The target, an XdhC family protein from a Thermoanaerobaculia bacterium: MTETVDSLLAASAAEGETVALATVVAGPGTGSRLLVWPAGHTFGDLGWPRLNQRVALYAEQMFDRGAGAPLIKRFAVPGAAEAEVRIDFLSGTAR

The starting antibody Fv: VH: EVQLQQSGAELVKPGASVKISCKASGYDFEYSAINWVKQSRGKSLEWIGYIDFLDGETNYNQRFKGKATLTVDKSSSTAYIQLNSLTSEDSAVYYCARSRSNNPRLFRYWGQGTSVTVSS VL: DIVMTQTTSSLSASLGDRVTISCRASQDIEEGLNWYQQKPDGTVKLLLYYASDLISGVPSRFSGSGSGTDYSLTISNLEPEDIATYYCQQGEELPVTFGGGTKLEIK

Predicted starting complex, target first:
């Protein structure tokens, strides 16, 4: 399998697709990444199914509002902890 | 924006069947699930089941197996519920609601509801 | 099945008030709790998901809290458009179940 977060980002950029990239930047799961497309599918894993779902739905809402600057949002995760997730909204450059 | 448009009200006799449509429009129909919810007069909301828009897979509340059949037509972006062998207990407003396929239990967008009245 | 209980079926408040609507699950639902608003005309909208995450476009005077089996929806600075019935809903396991609803009226 050759699909990775980086390869899919490159493919989306090449095709001019909009995609969100979520990255855990602090707390449990730091370094984990998730891609979210406006069509509703995802690729990757932030460490918990519920975290993946919450982040994906948050990104979907931001797509609906015309996604803006990168943001950081905190999410509760198991063990009374929080994960800080940076979400970047990327547009393709294939034009 | 995502919109769900349901077919109009139905007045039917006991023993009949009815088919309600729910047409989806807007950005995001790939990877969607359509849920159906029943609300009898003066009562809470009751989940009937969902159907995955892409592959047609269904999951039913056991209480509605045999009563309800869920289908989709991908070419027209329309989901359907068929209710069979109607009785007065089936009189209700029926809603469709859209979820993401990876979270089919969160009802992000709702149709306007379709009133079904079963009278003798 | 997970039973969702909203013990207050009807609630009357004045404009500008802060109201809290309670919801209890028969077992731990790990914050897999959503809140819906049903207007008198039958229109249903999702307000909050995962107990406290606000849907885009919903006014910030709406907030949610809770964990385990006990959850609440708070509306601060009550406005006329908040006249509605509020339902909690668990999505932690199938079948999906809803609370009985809390009808909010402005006196």
């Amino acid at each position: 399998m050759t699909e990775t977060v980086d390869s899919l980002l490159a493919a989306s950029a090449a095709e001019g697709e909009t995609v969100a990239l979520a990255t855990v930047v602090a707390g449990p799961g730091t370094g984990s990444r998730l891609l979210v497309w406006p069509a509703g599918h995802t690729f990757g894993d932030l460490g918990w199914p519920r975290l993946n779902q919450r982040v994906a739905l948050y990104a979907e809402q931001m797509f609906d509002r015309g996604a803006g600057a990168p943001l950081i949002k905190r999410f509760a995760v198991p063990g009374a902890a929080e994960a800080e997730v940076r979400i970047d909204f990327l547009s393709g450059t294939a034009r | 924006e995502v919109q769900l448009q349901q077919s109009g009200a139905e007045l039917v006799k006991p023993g009949a069947s009815v088919k309600i449509s729910c047409k989806a429009s807007g950005y995001d129909f790939e990877y969607s699930a359509i849920n159906w919810v029943k609300q009898s007069r003066g009562k809470s909301l009751e989940w009937i089941g969902y159907i995955d828009f892409l592959d047609g897979e269904t999951n039913y509340n056991q209480r509605f197996k045999g009563k309800a059949t869920l289908t989709v037509d991908k070419s027209s972006s329309t989901a359907y519920i068929q209710l069979n062998s109607l009785t007065s207990e089936d009189s209700a407003v029926y809603y469709c609601a859209r979820s993401r396929s990876n979270n089919p239990r969160l009802f992000r967008y709702w149709g306007q509801g379709t009133s079904v009245t079963v009278s003798s | 099945d997970i039973v969702m209980t909203q013990t207050t079926s009807s609630l009357s408040a004045s404009l500008g008030d802060r109201v809290t609507i309670s919801c209890r699950a028969s077992q731990d639902i790990e914050e897999g709790l959503n809140w819906y608003q049903q207007k008198p005309d039958g229109t249903v909208k999702l307000l909050l998901y995962y107990a406290s995450d606000l849907i885009s476009g919903v006014p910030s005077r709406f907030s949610g809290s809770g964990s385990g089996t006990d959850y609440s929806l708070t509306i601060s600075n009550l406005e006329p458009e908040d006249i509605a019935t509020y339902y909690c809903q668990q999505g932690e396991e199938l079948p999906v179940t809803f609370g009985g609803g809390t009808k909010l009226e402005i006196k």

The site on the target has two parts. One is a helical face that runs from the basic R50 and R54, past Q53 and the hydrophobic L57, to Q61, R65 and the acidic E60 and D64. The other is the stretch from V36 to T42, where a short loop, P38 and A39, joins two strand segments. In the starting design, VH reaches this loop and the helix's acidic residues, while VL lies along the helix and meets its arginines.

Binder residues are labelled VH or VL and numbered sequentially along each chain. All structures and binding outcomes here are computed, and none has been measured.

## Round 1: VH 100 and VL 50

The VH R100K + VL Y50D form of the binder is predicted to grip the target less tightly than the starting design. In CDR-H3, VH R100 forms a salt bridge with target E60 and a hydrogen bond to the backbone of target G40. In CDR-L2, VL Y50 hydrogen-bonds to target Q53 and rests against R54.

Lysine keeps the charge but lacks arginine's spread of hydrogen-bond donors, and aspartate gives up the ring. Either loss could matter, but the variant cannot be placed reliably on the target. The starting design remains the running best.

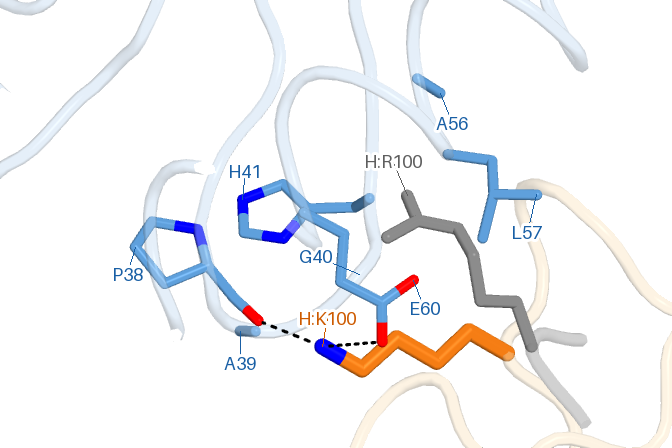
VH R100K near target G40 and E60, with the old side chain in gray, the new one in orange and target residues in blue. Each close-up shows one of several predicted models, with close polar atoms joined by dashes; some don't hold up in repeat predictions, and the text doesn't count them.

## Round 2: VH 30 and VL 30

For VH E30T + VL E30D, predicted binding to the target is about steady. VH position 30, in CDR-H1, makes no lasting contact with either side chain. In CDR-L1, the shorter VL D30 keeps the salt bridge that glutamate makes with target R50, and its backbone hydrogen-bonds to the same arginine. Preserving the charge pair plausibly preserves the outcome. The pair is not carried forward.

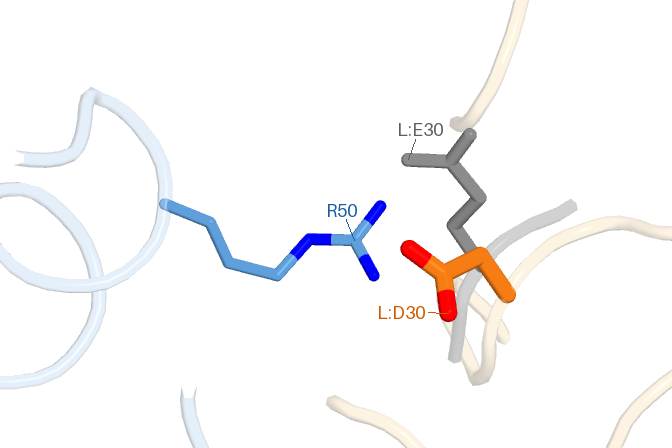
VL E30D beside target R50.

## Round 3: VH 103

In terms of binding the target, VH N103F presumably leaves the binder on par with the running best. In CDR-H3, the asparagine lies against target Q53, whereas the larger phenylalanine covers N52 and A56 as well. However, VH N102 loses its backbone hydrogen bond to target Q53, and VH R100 no longer nestles against target E60. Gains and losses appear to cancel, and N103 stays.

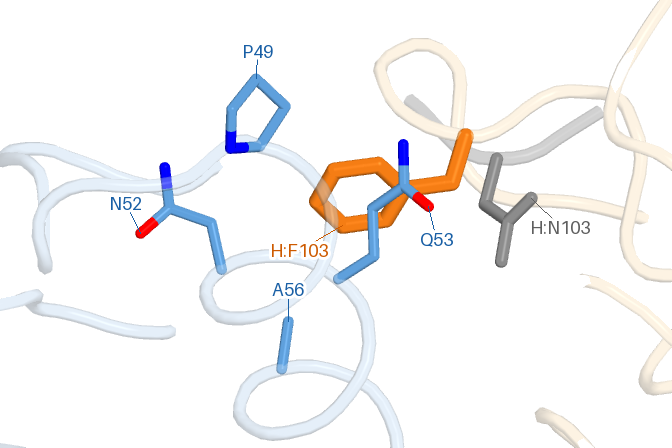
VH N103F near target N52, Q53 and A56.

## Round 4: VH 28 and VH 98

The VH D28F + VH R98K variant probably binds about as strongly as the running best. VH D28, in CDR-H1, sits against target A39, which phenylalanine only grazes despite its size. In CDR-H3, VH R98 forms a salt bridge with target E60, which the shorter lysine hardly reaches. That bridge seems dispensable here, perhaps because VH R100 also pairs with the same glutamate. Neither substitution is kept.

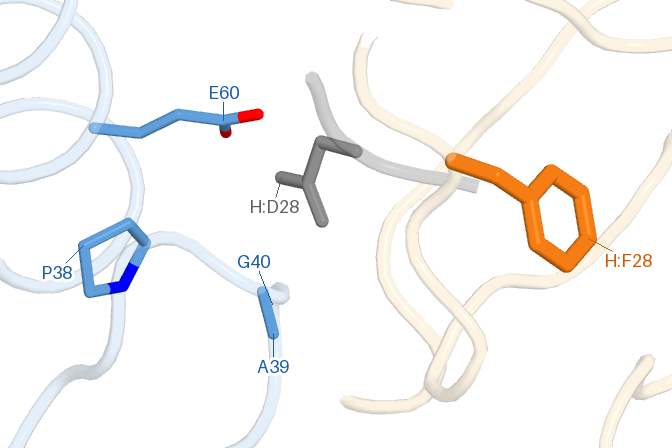
VH D28F near target P38, A39 and G40.

## Round 5: VH 102

The thing to know about VH N102Y is that it greatly strengthens the predicted interaction with the target. The asparagine in CDR-H3 contributes only a backbone hydrogen bond to target Q53. Tyrosine lays its ring against target G40, A56 and L57 and hydrogen-bonds to E60. Glycine and alanine leave room for a flat ring, so tyrosine likely suits this spot by filling the space between strand and helix while offering a polar group to the acid.

Its neighbours adjust too. VH R100 shifts its hydrogen bonding from the backbone of target G40 to that of P38 and A39, and VH R108 gains a salt bridge with target E60. This variant becomes the running best.

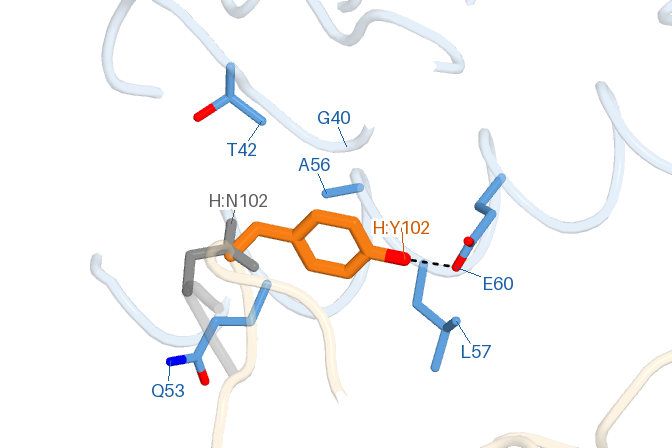
VH N102Y among target G40, A56, L57 and E60.

## Round 6: VH 102 and VL 30

In the VH Y102S + VL E30D variant, the modelled interaction with the target is greatly weakened. Serine gives up the tyrosine's contacts and merely brushes target Q53. The VH R100 bond to target A39 and the VH R108 bridge to target E60 disappear too. VL D30 retains a backbone hydrogen bond to target R50 but loses the salt bridge.

Since VL E30D was tolerated in round 2, removal of the ring is the likelier cause, although this pair does not isolate it. Both substitutions are dropped.

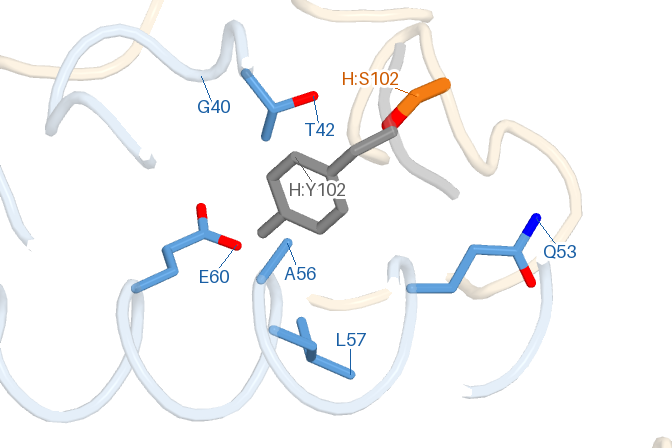
VH Y102S near target G40, Q53, A56, L57 and E60.

## Round 7: VH 100 and VL 49

The VH R100K + VL Y49R form is expected to grip the target far less tightly. In the running best, VH R100 links the backbone of target P38 and A39 to E60. VL Y49, a framework residue, covers target L57 and hydrogen-bonds to Q61.

The variant yields no dependable structure of the complex. Lysine may be unable to join loop and helix, and arginine would put a charge beside an exposed leucine. VH R100K has now appeared in two weaker variants, though never alone. The running best stands.

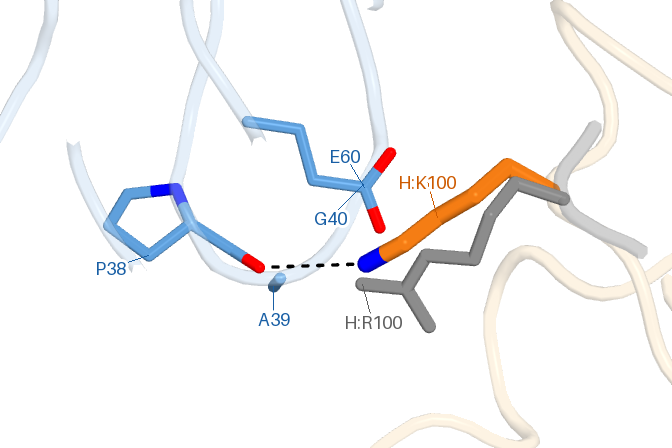
VH R100K near target P38, A39, G40 and E60.

## Round 8: VL 50 and VL 53

For VL Y50R + VL D53Y, predicted binding is much lower. Both positions are in CDR-L2, where VL Y50 lies against target R50 and R54, and VL D53 forms a salt bridge with R54. The substitutions add a positive charge and remove a negative one opposite these arginines. Poor charge matching is a reasonable explanation, but the variant's placement is too uncertain to confirm it. Neither is retained.

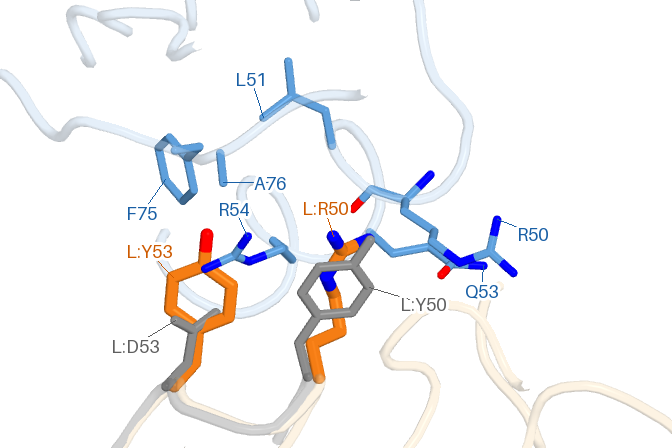
VL Y50R + VL D53Y near target R50 and R54, with the variant laid onto the earlier design's pose.

## Round 9: VH 102 and VL 53

In terms of binding, VH Y102W + VL D53G presumably makes the binder far inferior to the running best. Tryptophan is aromatic, but it is bulkier than tyrosine and lacks the hydroxyl that can bond to target E60. Glycine removes the acid that pairs with target R54. With no trustworthy bound structure, a poorly fitting ring cannot be distinguished from a missing salt bridge. The running best is unchanged.

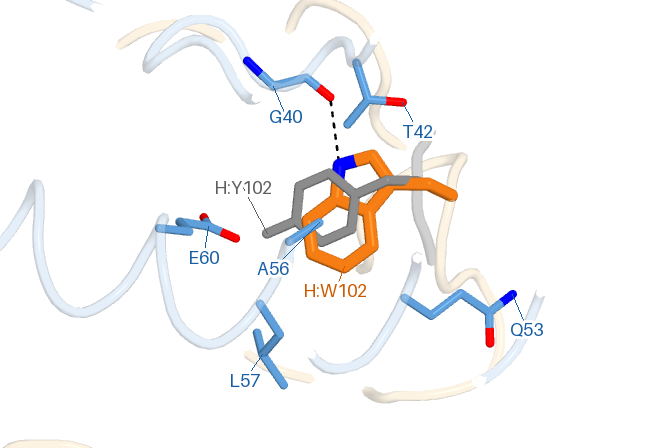
VH Y102W near target G40, A56, L57 and E60.

## Round 10: VH 31 and VL 49

The VH Y31D + VL Y49I variant probably binds much less strongly. In CDR-H1, VH Y31 spreads over target A39, G40 and H41. Aspartate hydrogen-bonds to the side chain and backbone of H41 but leaves the other two. VL I49 still touches target L57 but cannot hydrogen-bond to Q61.

VH R100 gains contact with target G40, yet the new contacts apparently do not make up for losing the two tyrosines. Their separate contributions are unresolved, and both stay in place.

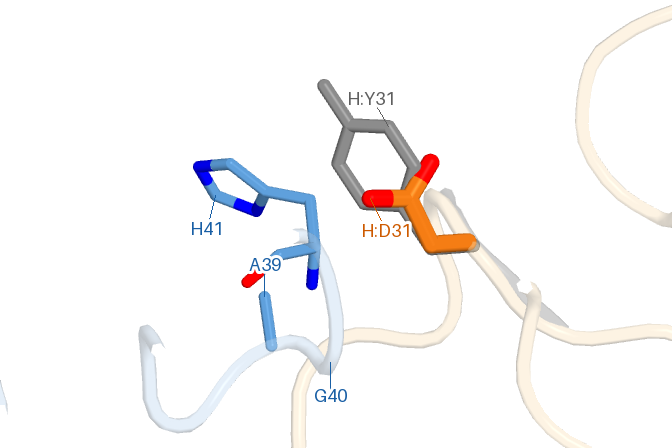
VH Y31D beside target A39, G40 and H41.

## Round 11: VH 55 and VH 101

The thing to know about VH D55N + VH S101E is that the pair strengthens the predicted interaction. VH position 55, in CDR-H2, has no persistent target contact before or after. In CDR-H3, VH S101 hydrogen-bonds to the backbone of target G40, and VH E101 makes that connection through its own backbone instead. VH Y102 gains contact with target H41 and leaves L57.

The loop may sit better against the strand, but the new carboxylate has no evident partner, and the contacts do not show which substitution helps. Both enter the running best.

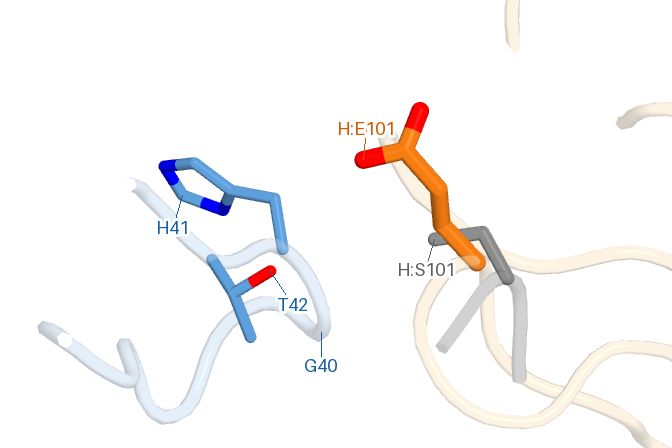
VH S101E beside target G40, H41 and T42.

## Round 12: VL 53 and VL 92

In the VL D53V + VL E92K variant, the computed interaction is greatly weakened. VL D53 pairs with target R54, and VL E92, in CDR-L3, pairs with target R50. Valine removes one charge and lysine reverses the other, which would be expected to replace attraction with repulsion at this basic patch. No convincing binding mode emerges, and both acids are retained.

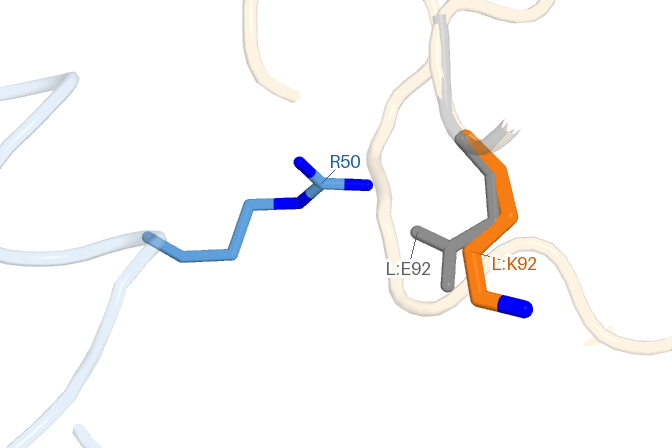
VL E92K near target R50, with the variant laid onto the earlier design's pose.

## Round 13: VH 108 and VL 29

The VH R108Y + VL I29V form is predicted to grip the target far less tightly. In CDR-H3, VH R108 forms salt bridges with target E60 and D64. Tyrosine rests on target L57 and Q61 instead, and supplies no countercharge. VH Y102 gains a backbone hydrogen bond to target Q53 but loses close contact with H41 and E60.

In CDR-L1, valine gives up only the faint touch of VL I29 on target R50, so the lost salt bridges are the more plausible cause. The pair is discarded.

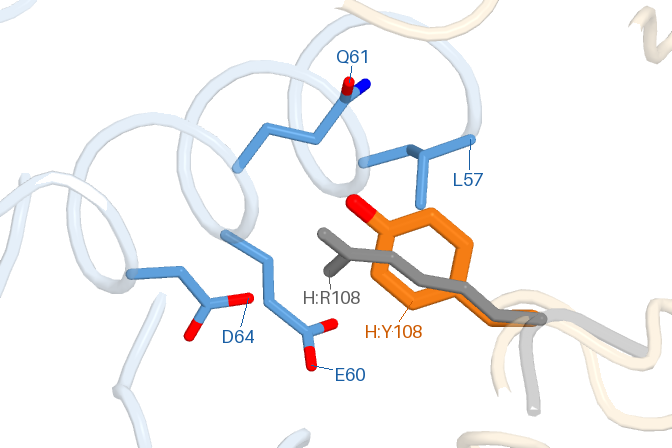
VH R108Y among target L57, E60, Q61 and D64.

## Round 14: VH 30 and VL 30

For VH E30T + VL E30D, predicted binding is higher than that of the running best. VH T30 comes lightly against target A39, where glutamate had no regular contact, and VH Y31 gains a backbone-to-backbone hydrogen bond with that alanine. VL E30 by now only skims target R50, whereas VL D30 hydrogen-bonds to it through its backbone. Nearby, VL E31 gains a salt bridge with target R54, and the backbone of VL Y50 bonds to the same arginine.

The shorter side chains may let their neighbours settle closer. This same pair was neutral in round 2, so its value appears to depend on the substitutions made since. Both are carried forward.

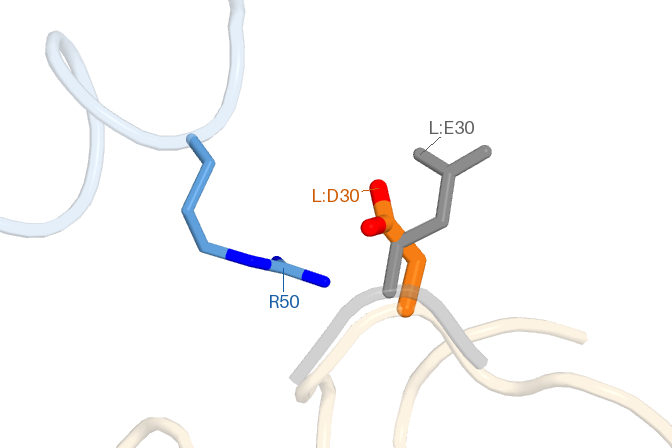
VL E30D beside target R50.

## Round 15: VL 31 and VL 55

In terms of binding, VL E31Y + VL I55M presumably leaves the binder level with the running best. In CDR-L1, tyrosine forfeits the VL E31 salt bridge with target R54 and finds no stable partner. In CDR-L2, the flexible methionine lies against target L57 and Q61, whereas isoleucine hardly reaches Q61.

VH Y102 regains target L57 and VH N103 meets target Q53, but Y102 leaves target V36 and H41, and VH E101 loses its bond to target G40. The exchanges seem to balance, and neither substitution is kept.

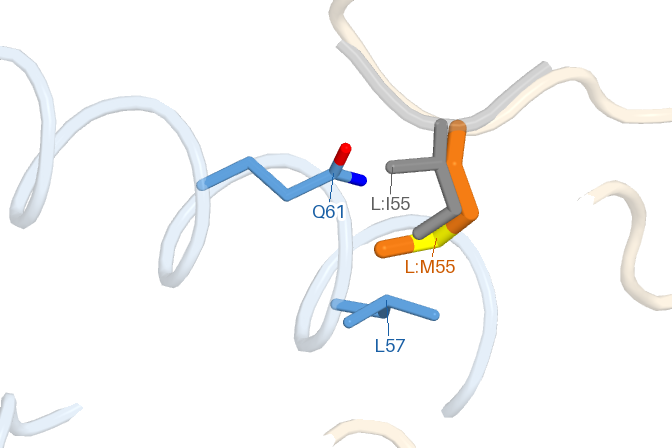
VL I55M beside target L57 and Q61.

## The final design

The best design overall comes from round 14: VH: EVQLQQSGAELVKPGASVKISCKASGYDFTYSAINWVKQSRGKSLEWIGYIDFLNGETNYNQRFKGKATLTVDKSSSTAYIQLNSLTSEDSAVYYCARSREYNPRLFRYWGQGTSVTVSS VL: DIVMTQTTSSLSASLGDRVTISCRASQDIDEGLNWYQQKPDGTVKLLLYYASDLISGVPSRFSGSGSGTDYSLTISNLEPEDIATYYCQQGEELPVTFGGGTKLEIK

It carries VH E30T + VH D55N + VH S101E + VH N102Y + VL E30D. It is predicted to bind far better than the starting design, with a confidently modelled interface.

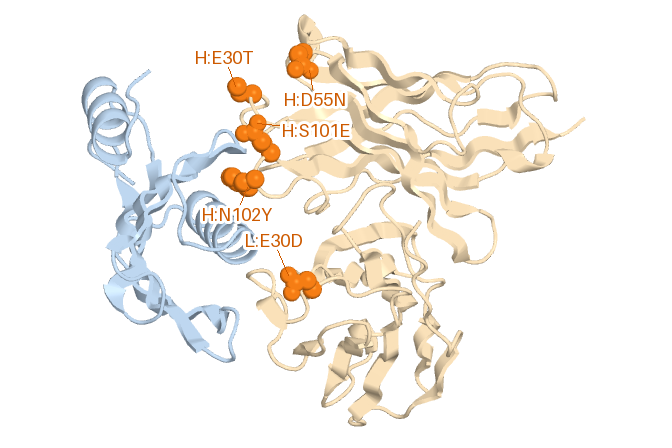
The whole final complex, with the target in pale blue, the binder in pale orange and the side chains that differ from the start as orange spheres.

## What the target wants

Above all, the predictions favor tyrosine at VH 102, filling the space between the target's G40 strand and helix and hydrogen-bonding to target E60. This is the only gain traced to a single substitution. Around it, they favor arginines at VH 100 and VH 108 for the acidic face of target E60 and D64, with R100 also holding the loop backbone. Tyrosines at VH 31, VL 49 and VL 50 cover the target's loop, L57 and arginines respectively, while acids at VL 53 and VL 92 pair with target R54 and R50. Short side chains at position 30 of both chains help in the improved background.

The predictions disfavor variants that remove these tyrosines, replace VH R100 or R108, or put positive charge opposite target R50 and R54, although that evidence comes from paired substitutions. Extra bulk at VH 28 or VH 103 brings no evident gain, and added contact at one position can be offset by what its neighbours lose.